# A nanobody against YceD: review of the interface

## The starting pose

The starting design is a 113-residue nanobody that sits against the large ribosomal RNA subunit accumulation protein YceD, from Vibrionaceae, using all three CDR loops and part of its framework. All structures and binding effects here come from computation, not measurement.

Target sequence: MQKVKIPRTVDPIKAAQKRLDYDGIIQVDLFKRLEETVGGVKCDADVSLSFGFDEQRLVVISGKASIEVDLQCQRCNEVFPHRCDVDFTYTPNLGKKSEDAPESYDLVDRNEYGEVDLIQLVEDEFIIGLPQVAMHDQSDCRVDSDNMVFGDIPDEVPEDKPNPFDVLKSLKR

Starting binder: DVQLVESGGGLVQPGGSLRLSCAASESTFSRRAMAWYRQGPGEQRELVAVISSRGRTGYADSVKGRFTISRDNAKNMVYLLMSNLRPEDTAVYYCNRLSGGPWGQGTQVTVSS

Predicted starting complex, target first:
Amino acid sequence: MQKVKIPRTVDPIKAAQKRLDYDGIIQVDLFKRLEETVGGVKCDADVSLSFGFDEQRLVVISGKASIEVDLQCQRCNEVFPHRCDVDFTYTPNLGKKSEDAPESYDLVDRNEYGEVDLIQLVEDEFIIGLPQVAMHDQSDCRVDSDNMVFGDIPDEVPEDKPNPFDVLKSLKR
Amino acid sequence: DVQLVESGGGLVQPGGSLRLSCAASESTFSRRAMAWYRQGPGEQRELVAVISSRGRTGYADSVKGRFTISRDNAKNMVYLLMSNLRPEDTAVYYCNRLSGGPWGQGTQVTVSS
């Protein structure tokens, strides 16, 4: 069975009224921003999207997506594959009503035709889902801490400066 | 409706640190993923770091382990803590929503040996 290509845009209200479900792919060449952010995007994304309404009658876009990227290990500098799995819930920005949405929802803007760009939304989630410190498992990393640069030359300045806001907050009146 | 003011840039030596700040209007900031971008001399603007409204973070490969993005939702502030700075980090740094929007003036970071 051939997987469906996720459409670039959708009217989120109509999709929610129809309770649409997508289970398909986004082609790798559509992820320009992700490609610029990582060492390489290795496959098409697998994407599941569901449209509906929640108990407060907000339009909800629920999704899961996965992709494989190359990251550079911060410990040994080798490139390694990383599976990025994301899980997200959005509500389209329909004005003031959408600003009262539950804190667990993120907002997504609509274009001038009232449509949501699904490819941009999924790409945003992959970018958000990238790890802050990219390190593969230590058992796979042949450079433990003995080749780390940080401890070889002790001429670093102090890494943390005091936060002046802590001084202001401690002044009680 | 989109107001962003970046600050905290300056001249720093390699290996040094800076903390950038981004003040955003409530309507721009609330419930949105925010990001830092940079544009070096003669280069295109590139994504550096991102933070979701719930505080999930992501980083460009070139800055992982050195930069930390954070947000203070009560103050509508986004921060970028930059450590172990390198000459190639020299750029104008911009804050924006991850989805985009009008750009602020940015804040210049210069790393000079």
């Amino acid at each position: 069975m051939q997987k469906v290509k996720i459409p670039r845009t959708v009217d989120p209200i109509k999709a929610a009224q129809k309770r649409l479900d997508y289970d398909g792919i986004i082609q790798v060449d559509l992820f320009k921003r992700l490609e610029e952010t990582v060492g390489g995007v290795k496959c098409d994304a697998d994407v599941s999207l569901s449209f509906g309404f929640d108990e407060q009658r907000l339009v909800v876009i629920s999704g899961k997506a996965s992709i494989e990227v190359d990251l550079q290990c911060q410990r040994c500098n080798e490139v390694f594959p990383h599976r990025c799995d994301v899980d997200f819930t959005y509500t389209p920005n329909l004005g003031k009503k959408s600003e009262d949405a539950p804190e667990s929802y993120d907002l997504v803007d609509r274009n001038e035709y009232g449509e949501v760009d699904l490819i941009q939304l999924v790409e945003d989630e992959f970018i958000i889902g990238l790890p802050q410190v990219a390190m593969h498992d230590q058992s796979d990393c042949r450079v433990d801490s003995d080749n780390m640069v940080f401890g070889d030359i002790p001429d670093e300045v102090p890494e943390d400066k005091p936060n002046p806001f802590d001084v202001l907050k401690s002044l009680k009146r | 409706d989109v107001q962003l003011v970046e600050s905290g840039g300056g001249l720093v030596q390699p290996g040094g640190s800076l903390r950038l700040s981004c003040a955003a209007s409530e309507s721009t900031f609330s419930r949105r993923a925010m990001a830092w971008y940079r544009q070096g001399p003669g280069e295109q603007r590139e994504l550096v770091a991102v933070i979701s409204s719930r505080g999930r973070t992501g980083y460009a490969d070139s800055v992982k382990g050195r930069f930390t993005i954070s947000r203070d939702n009560a103050k509508n502030m986004v921060y970028l803590l930059m450590s172990n700075l390198r000459p190639e980090d020299t750029a104008v740094y911009y804050c924006n929503r991850l989805s985009g929007g009008p750009w602020g003036q940015g804040t210049q970071v210069t790393v000079s040996s």

Numbering is sequential along each chain, not by an antibody scheme. In CDR1, Arg31 hydrogen-bonds to the target loop spanning Ala101 to Tyr105. Binder Arg32 and Arg97 form salt bridges with target Asp109, while binder Val50, Ser52, Arg56 and Leu98 gather around target Ile128.

## Around target Asp109 and Asp106

Trial 1 makes Arg32→Tyr + Arg97→Lys. Both arginines pair with target Asp109, and Arg32 also rests on target Leu107. In the modelled complex, the change strongly enhances affinity and becomes the current lead. The pose shifts: Lys97 keeps the salt bridge, while Tyr32 lies against target Leu107 and hydrogen-bonds to target Asn93 and Asp109. A ring bearing a hydroxyl plausibly suits this mixed surface, though neither mutation is tested alone.

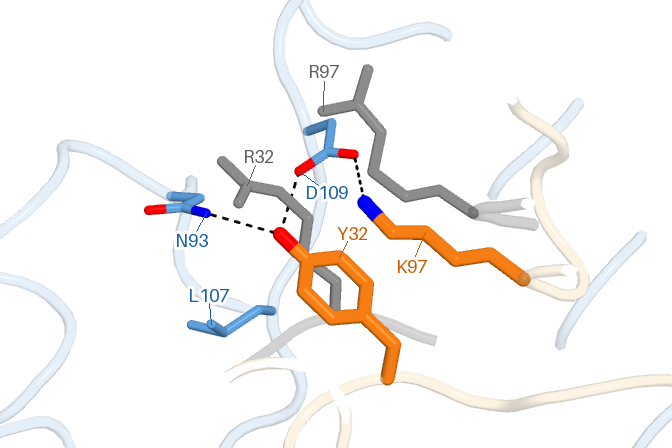
Arg32→Tyr + Arg97→Lys, with old side chains gray, new ones orange, and target Asn93, Leu107 and Asp109 blue. Only one of the repeated predictions is pictured each time, with dashes for its possible hydrogen bonds; the text goes by what most predictions agree on, which may be fewer bonds.

Trial 2, Ser53→Tyr, replaces a hydrogen-bond partner of target Asp106. Introducing it lowers predicted affinity. The tyrosine finds no lasting contact, and binder Arg31 loses its backbone bond to target Leu107, suggesting that the ring is too bulky here.

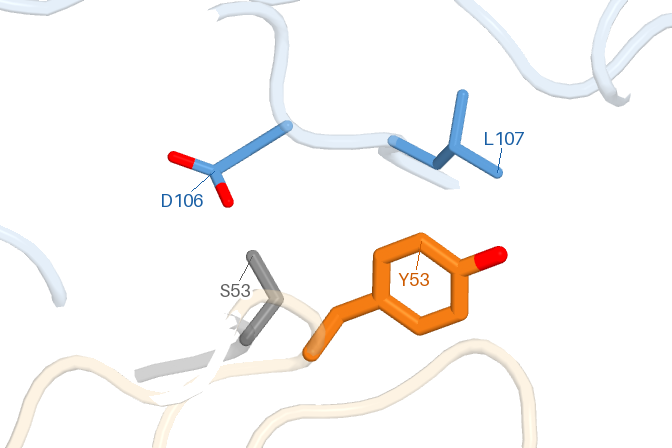
Ser53→Tyr beside target Asp106 and Leu107.

## Target Ile128 to Gln132, and the CDR1 edge

Trial 3 makes Ser52→Gly + Arg56→Lys + Thr57→Asn + Gly58→Asn in CDR2. Ser52 touches target Ile128, Arg56 bonds to the target backbone at Ile128 and Gly129, Thr57 grazes the surface, and Gly58 has no stable partner. The set is predicted to benefit binding and is carried forward. Gly52 gives up its contact and Lys56 keeps only packing, but Asn57 hydrogen-bonds to target Gln132, and Asn58 to the target backbone at Leu130 and Pro131. Amides suit exposed backbone, which may explain the joint gain.

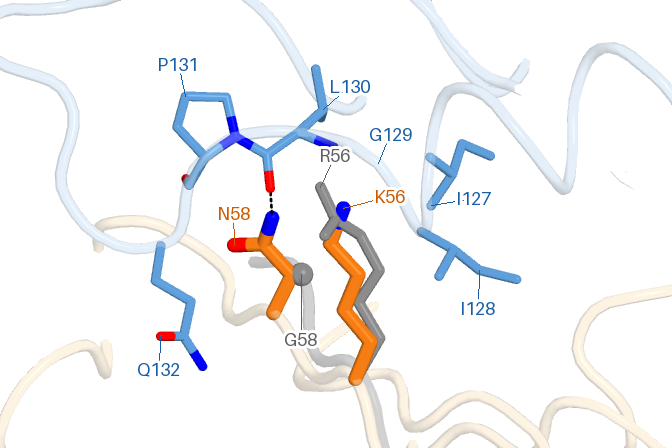
Arg56→Lys + Gly58→Asn along target Ile127 to Gln132.

Trial 4, Tyr32→Ala, changes the side chain that meets target Asn93, Leu107 and Asp109. The computed verdict is much worse binding. Ala32 holds no contact, the pose shifts, and binder Arg31 and Arg54 lose contacts with target Leu107 and Asp106, respectively. The tyrosine probably helps seat both loops.

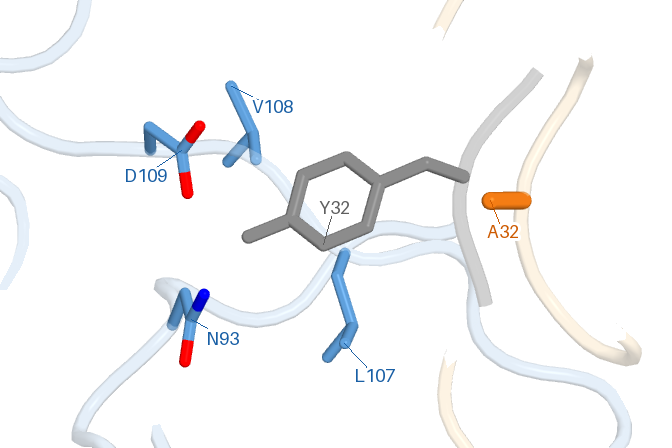
Tyr32→Ala near target Asn93, Leu107 and Asp109.

Trial 5 makes Lys56→Arg + Leu98→Ile. Lys56 lies against target Ile128 and Gly129, and Leu98, in CDR3, against target Asp124, Ile127 and Ile128. The variant reduces affinity in the modelled complex. Ile98 keeps the same partners, but Arg56 only skims the target, and binder Asn57 loses its backbone bond to target Gln132. Looser CDR2 packing is a possible cause, though isoleucine's different branching may also matter.

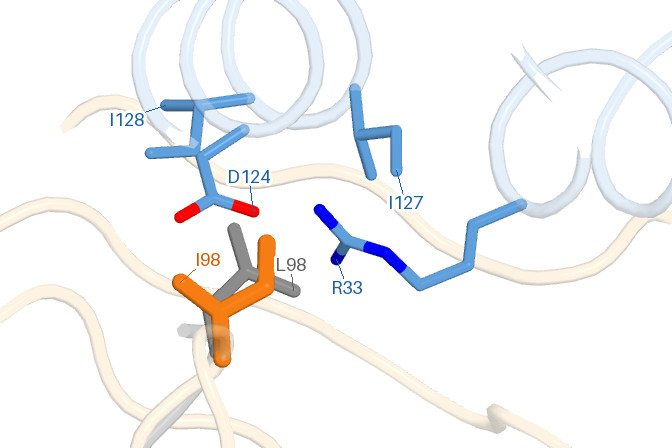
Leu98→Ile among target Arg33, Asp124, Ile127 and Ile128.

Trial 6 makes Thr28→Asn + Tyr32→Asp + Lys56→Ile + Asn57→Arg. The old residues touch target Glu99, Asp109, Ile128 and Gln132, respectively. Introducing the set sharply lowers predicted affinity, and no reliable pose emerges. Placing an aspartate near target Asp109 may cause repulsion.

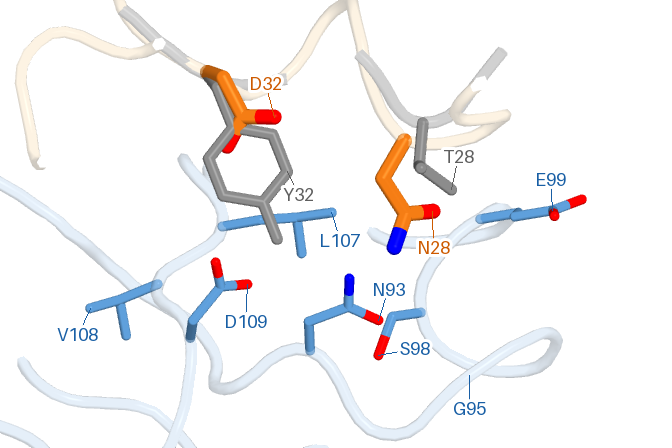
Thr28→Asn + Tyr32→Asp with target Asn93, Glu99, Leu107 and Asp109.

Trial 7 makes Arg31→Pro + Tyr32→Lys + Asn57→Lys + Ser99→Ala. The old residues hydrogen-bond to target Leu107, Asp109, Gln132 and Gln120, respectively. For predicted binding, the set is highly detrimental, and the binder cannot be placed with confidence. Proline lacks a backbone hydrogen-bond donor, which could compound the loss of the tyrosine.

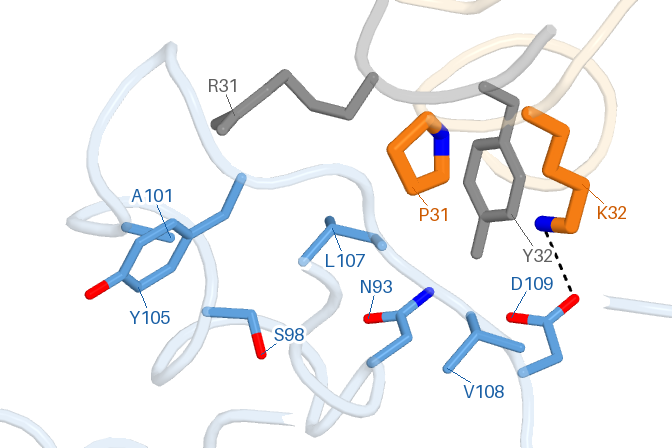
Arg31→Pro + Tyr32→Lys with target Asn93, Ala101, Leu107 and Asp109.

## Along the target strand at Leu107

Trial 8, Arg54→Phe, replaces a CDR2 residue that forms a salt bridge with target Asp106 and bonds to the backbone of target Ser104. The verdict on predicted binding is a large loss. The pose shifts, with Phe54 against target Val108, Asp109, Gln120 and Leu121. That packing apparently cannot replace arginine's polar contacts.

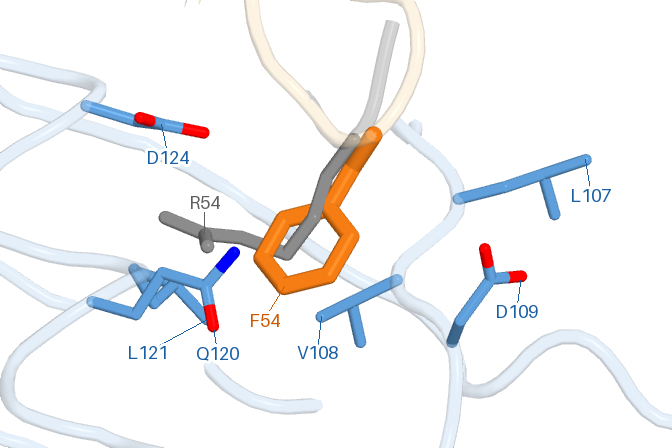
Arg54→Phe near target Val108, Asp109, Gln120 and Leu121, with the old binder laid onto the new pose.

Trial 9, Arg31→Phe, replaces a residue that bonds to the target backbone at Ala101, Pro102, Tyr105 and Leu107. The variant enhances modelled affinity and becomes the current lead. In a shifted pose, Phe31 nestles among target Asn93, Ser98, Glu99 and Leu107 to Asp109, pairing its backbone with the last. Binder Ser53 now bonds to target Leu107, and binder Arg54 takes over the vacated loop. Broad aromatic packing and this rearrangement seem to outweigh the contacts binder Tyr32 loses with target Asn93 and Leu107.

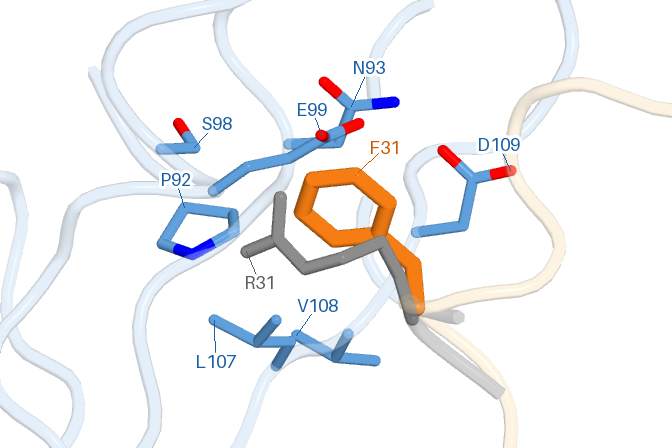
Arg31→Phe near target Asn93, Ser98, Glu99 and Leu107, with the old binder laid onto the new pose.

Trial 10 makes Ser27→Ala + Thr28→Glu + Ala33→Glu + Ser53→Val. Ser27 and Ala33 brush target Glu99 and Asp124, respectively, while Thr28 and Ser53 bond to target Asp109 and Leu107. Introducing these mutations greatly lowers expected affinity and leaves the pose uncertain. The acidic target surface may repel the added glutamates, and valine lacks serine's hydroxyl.

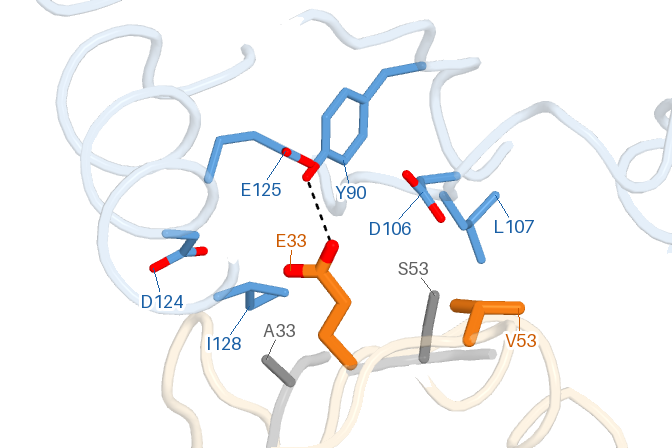
Ala33→Glu + Ser53→Val with target Asp106, Leu107, Asp124 and Glu125.

Trial 11 makes Ser27→His + Phe31→Arg + Gly55→Glu + Asn58→Gln. Ser27 grazes target Glu99, Phe31 covers the patch around target Leu107, Gly55 has no regular partner, and Asn58 bonds to the target backbone at Ile128 and Leu130. The combination is predicted to be detrimental to binding. His27 meets target Glu99, Glu55 stays unengaged, and Gln58 retains the bond to target Leu130. Arg31 returns to its former loop as the pose shifts, and binder Ser53 leaves target Leu107, so undoing trial 9 probably contributes.

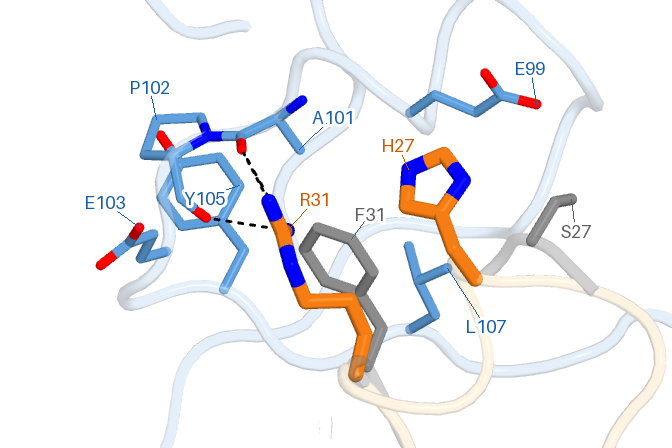
Phe31→Arg + Ser27→His near target Glu99, Ala101, Pro102 and Leu107, with the old binder laid onto the new pose.

Trial 12, Phe31→Trp, changes the ring lying among target Asn93, Ser98 and Leu107. Computed binding holds about steady, and the current lead keeps phenylalanine. Despite a pose shift, Trp31 covers much the same patch and reaches target Pro92, suggesting that either aromatic ring serves.

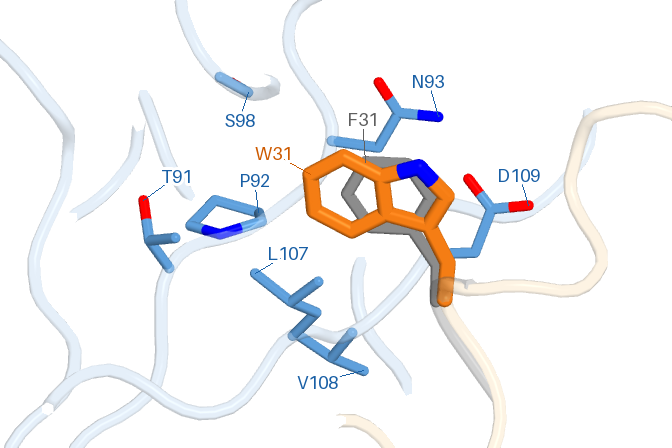
Phe31→Trp among target Pro92, Asn93, Ser98 and Leu107.

## CDR2 and its neighbours, from target Ala101 to Gln132

Trial 13 makes Arg54→Trp. The arginine now bonds to the target backbone at Ala101, Pro102 and Tyr105, and lies over target Asp106 and Leu107. The variant greatly reduces modelled affinity. The binder adopts a different pose, with Trp54 on the patch that Phe54 found in trial 8. Neither ring appears able to match arginine as a donor to backbone carbonyls.

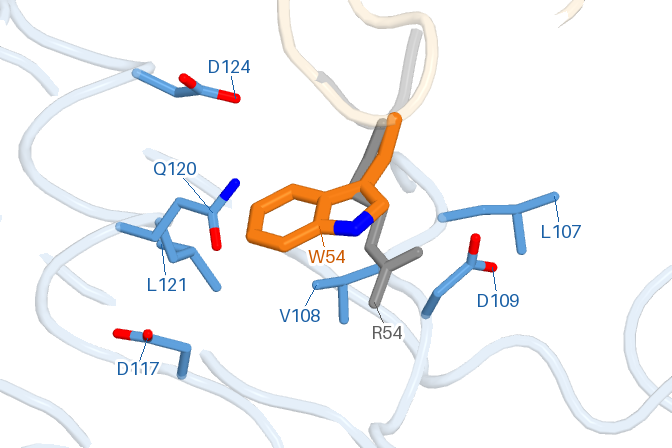
Arg54→Trp near target Val108, Asp109, Gln120 and Leu121, with the old binder laid onto the new pose.

Trial 14 makes Phe31→Arg + Arg54→Lys + Lys56→Arg + Asn57→Thr. Phe31 and Arg54 both touch target Leu107, Lys56 pairs with target Asp106 and Glu125, and Asn57 bonds to target Gln132. Introducing the set lowers predicted affinity. In a different pose, Lys54 pairs with target Asp106 and Thr57 bonds to target Gln132, while both new arginines turn to the target backbone. These bonds may not repay the lost aromatic packing and the salt bridges of binder Lys56.

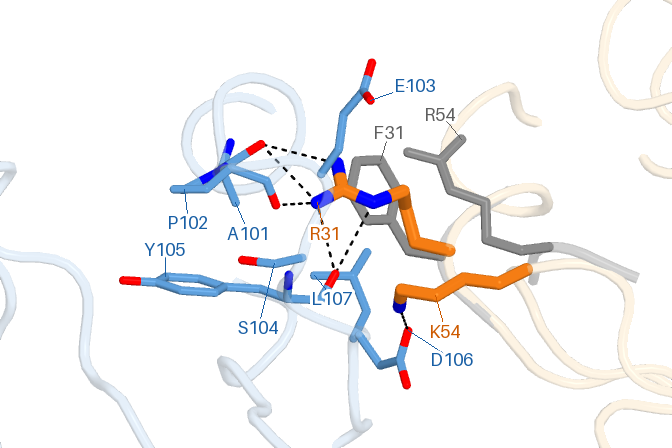
Phe31→Arg + Arg54→Lys along target Ala101 to Leu107, with the old binder laid onto the new pose.

Trial 15 makes Thr28→Val + Tyr32→Ala + Ala33→Trp + Gly52→Met. Thr28 and Tyr32 hydrogen-bond to target Asp109, while Ala33 and Gly52 lightly touch target Ile128. For binding, the set is computed to be very harmful, with no dependable pose. Tyr32→Ala is already costly alone in trial 4, and the added bulk may crowd the target helix.

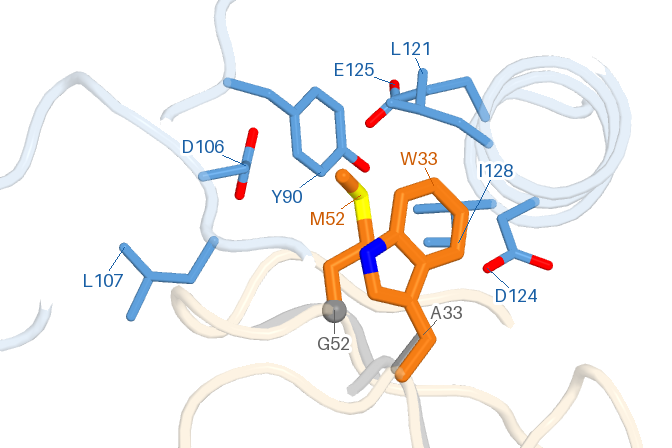
Ala33→Trp + Gly52→Met with target Asp106, Asp124, Glu125 and Ile128.

Trial 16 makes Ser27→Phe + Phe31→Asp + Ala33→Ser + Arg54→Ile. Ser27 and Ala33 make only glancing contact, while Phe31 and Arg54 flank target Leu107. The predicted verdict is far weaker binding, and the pose is unresolved. Losing both the ring and the arginine while adding negative charge is a plausible cause.

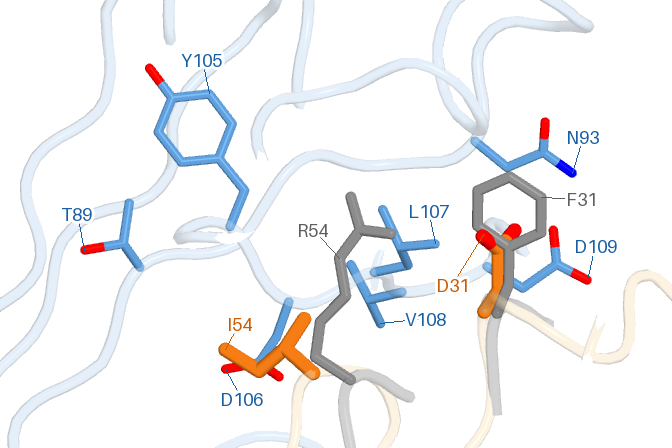
Arg54→Ile + Phe31→Asp with target Asn93, Asp106, Leu107 and Asp109.

Trial 17, Ser53→Lys, replaces a residue that sits against target Leu107 and bonds to its backbone. In the modelled complex, the change strongly reduces affinity. Lys53 reaches the target backbone at Glu103 and Tyr105, the pose shifts, and binder Phe31 loses target Asn93, Ser98 and Val108. As with tyrosine, a larger residue here seems to unsettle CDR1.

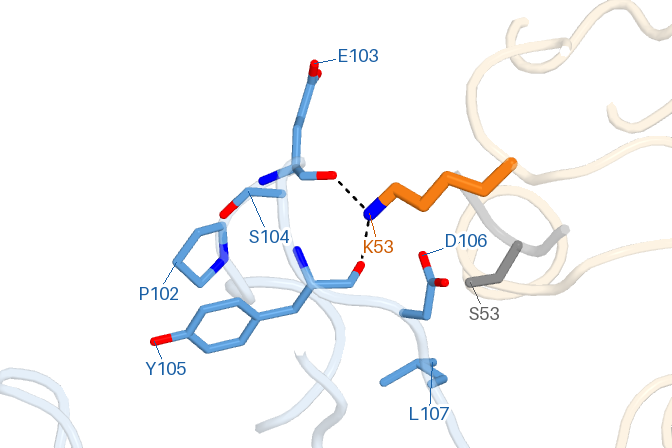
Ser53→Lys along target Pro102 to Leu107.

Trial 18, Asn57→His, changes a residue whose backbone bonds to target Gln132. Introducing it leaves predicted affinity about the same, and the current lead keeps asparagine. His57 only brushes target Ile128 and Gln132, so that hydrogen bond probably contributes little.

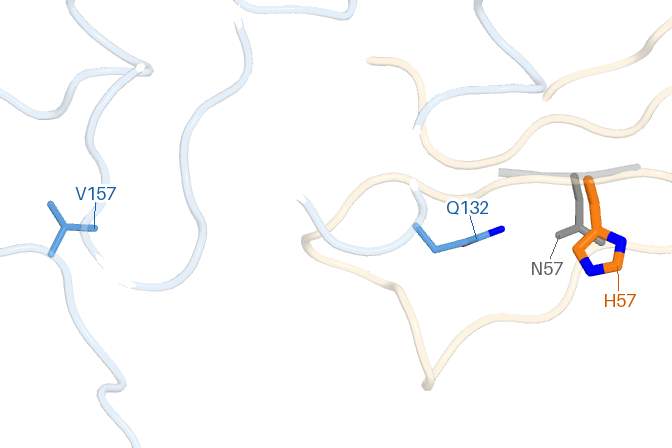
Asn57→His near target Gln132 and Val157.

## The whole interface

The best design is the one from trial 9, carrying Arg31→Phe + Arg32→Tyr + Ser52→Gly + Arg56→Lys + Thr57→Asn + Gly58→Asn + Arg97→Lys. It is predicted to bind far better than the start, with a confidently modelled interface.

Final binder: DVQLVESGGGLVQPGGSLRLSCAASESTFSFYAMAWYRQGPGEQRELVAVIGSRGKNNYADSVKGRFTISRDNAKNMVYLLMSNLRPEDTAVYYCNKLSGGPWGQGTQVTVSS

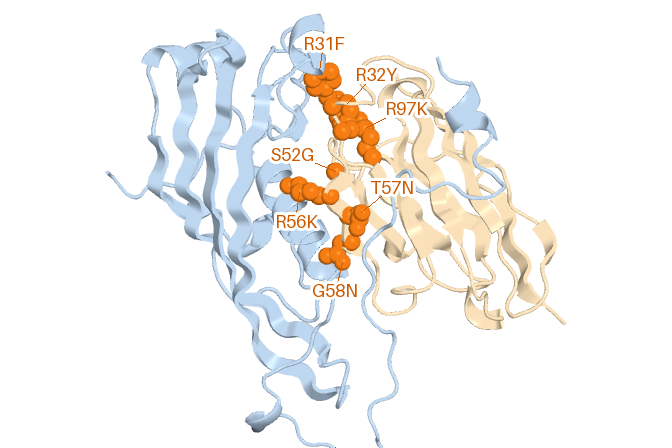
The final complex, with the target pale blue, the binder pale orange and side chains that differ from the start as orange spheres.

In CDR1, the predictions favor phenylalanine or tryptophan at binder position 31, over the target strand at Leu107, and tyrosine at 32, bonding to target Asp109. In CDR2, they favor a small serine at 53 and arginine at 54, facing the target's loop backbone. Binder Lys56, Asn58 and Leu98 supply charge, backbone hydrogen bonds and hydrophobic packing around target Ile128, though their support comes only from combined mutations. Binder position 57 accepts asparagine or histidine.

The predictions disfavor alanine at binder position 32, large side chains at 53 and aromatic rings at 54. Less certainly, they disfavor new acidic residues facing this acid-rich surface: every variant that adds one fares worse, but each also carries other mutations.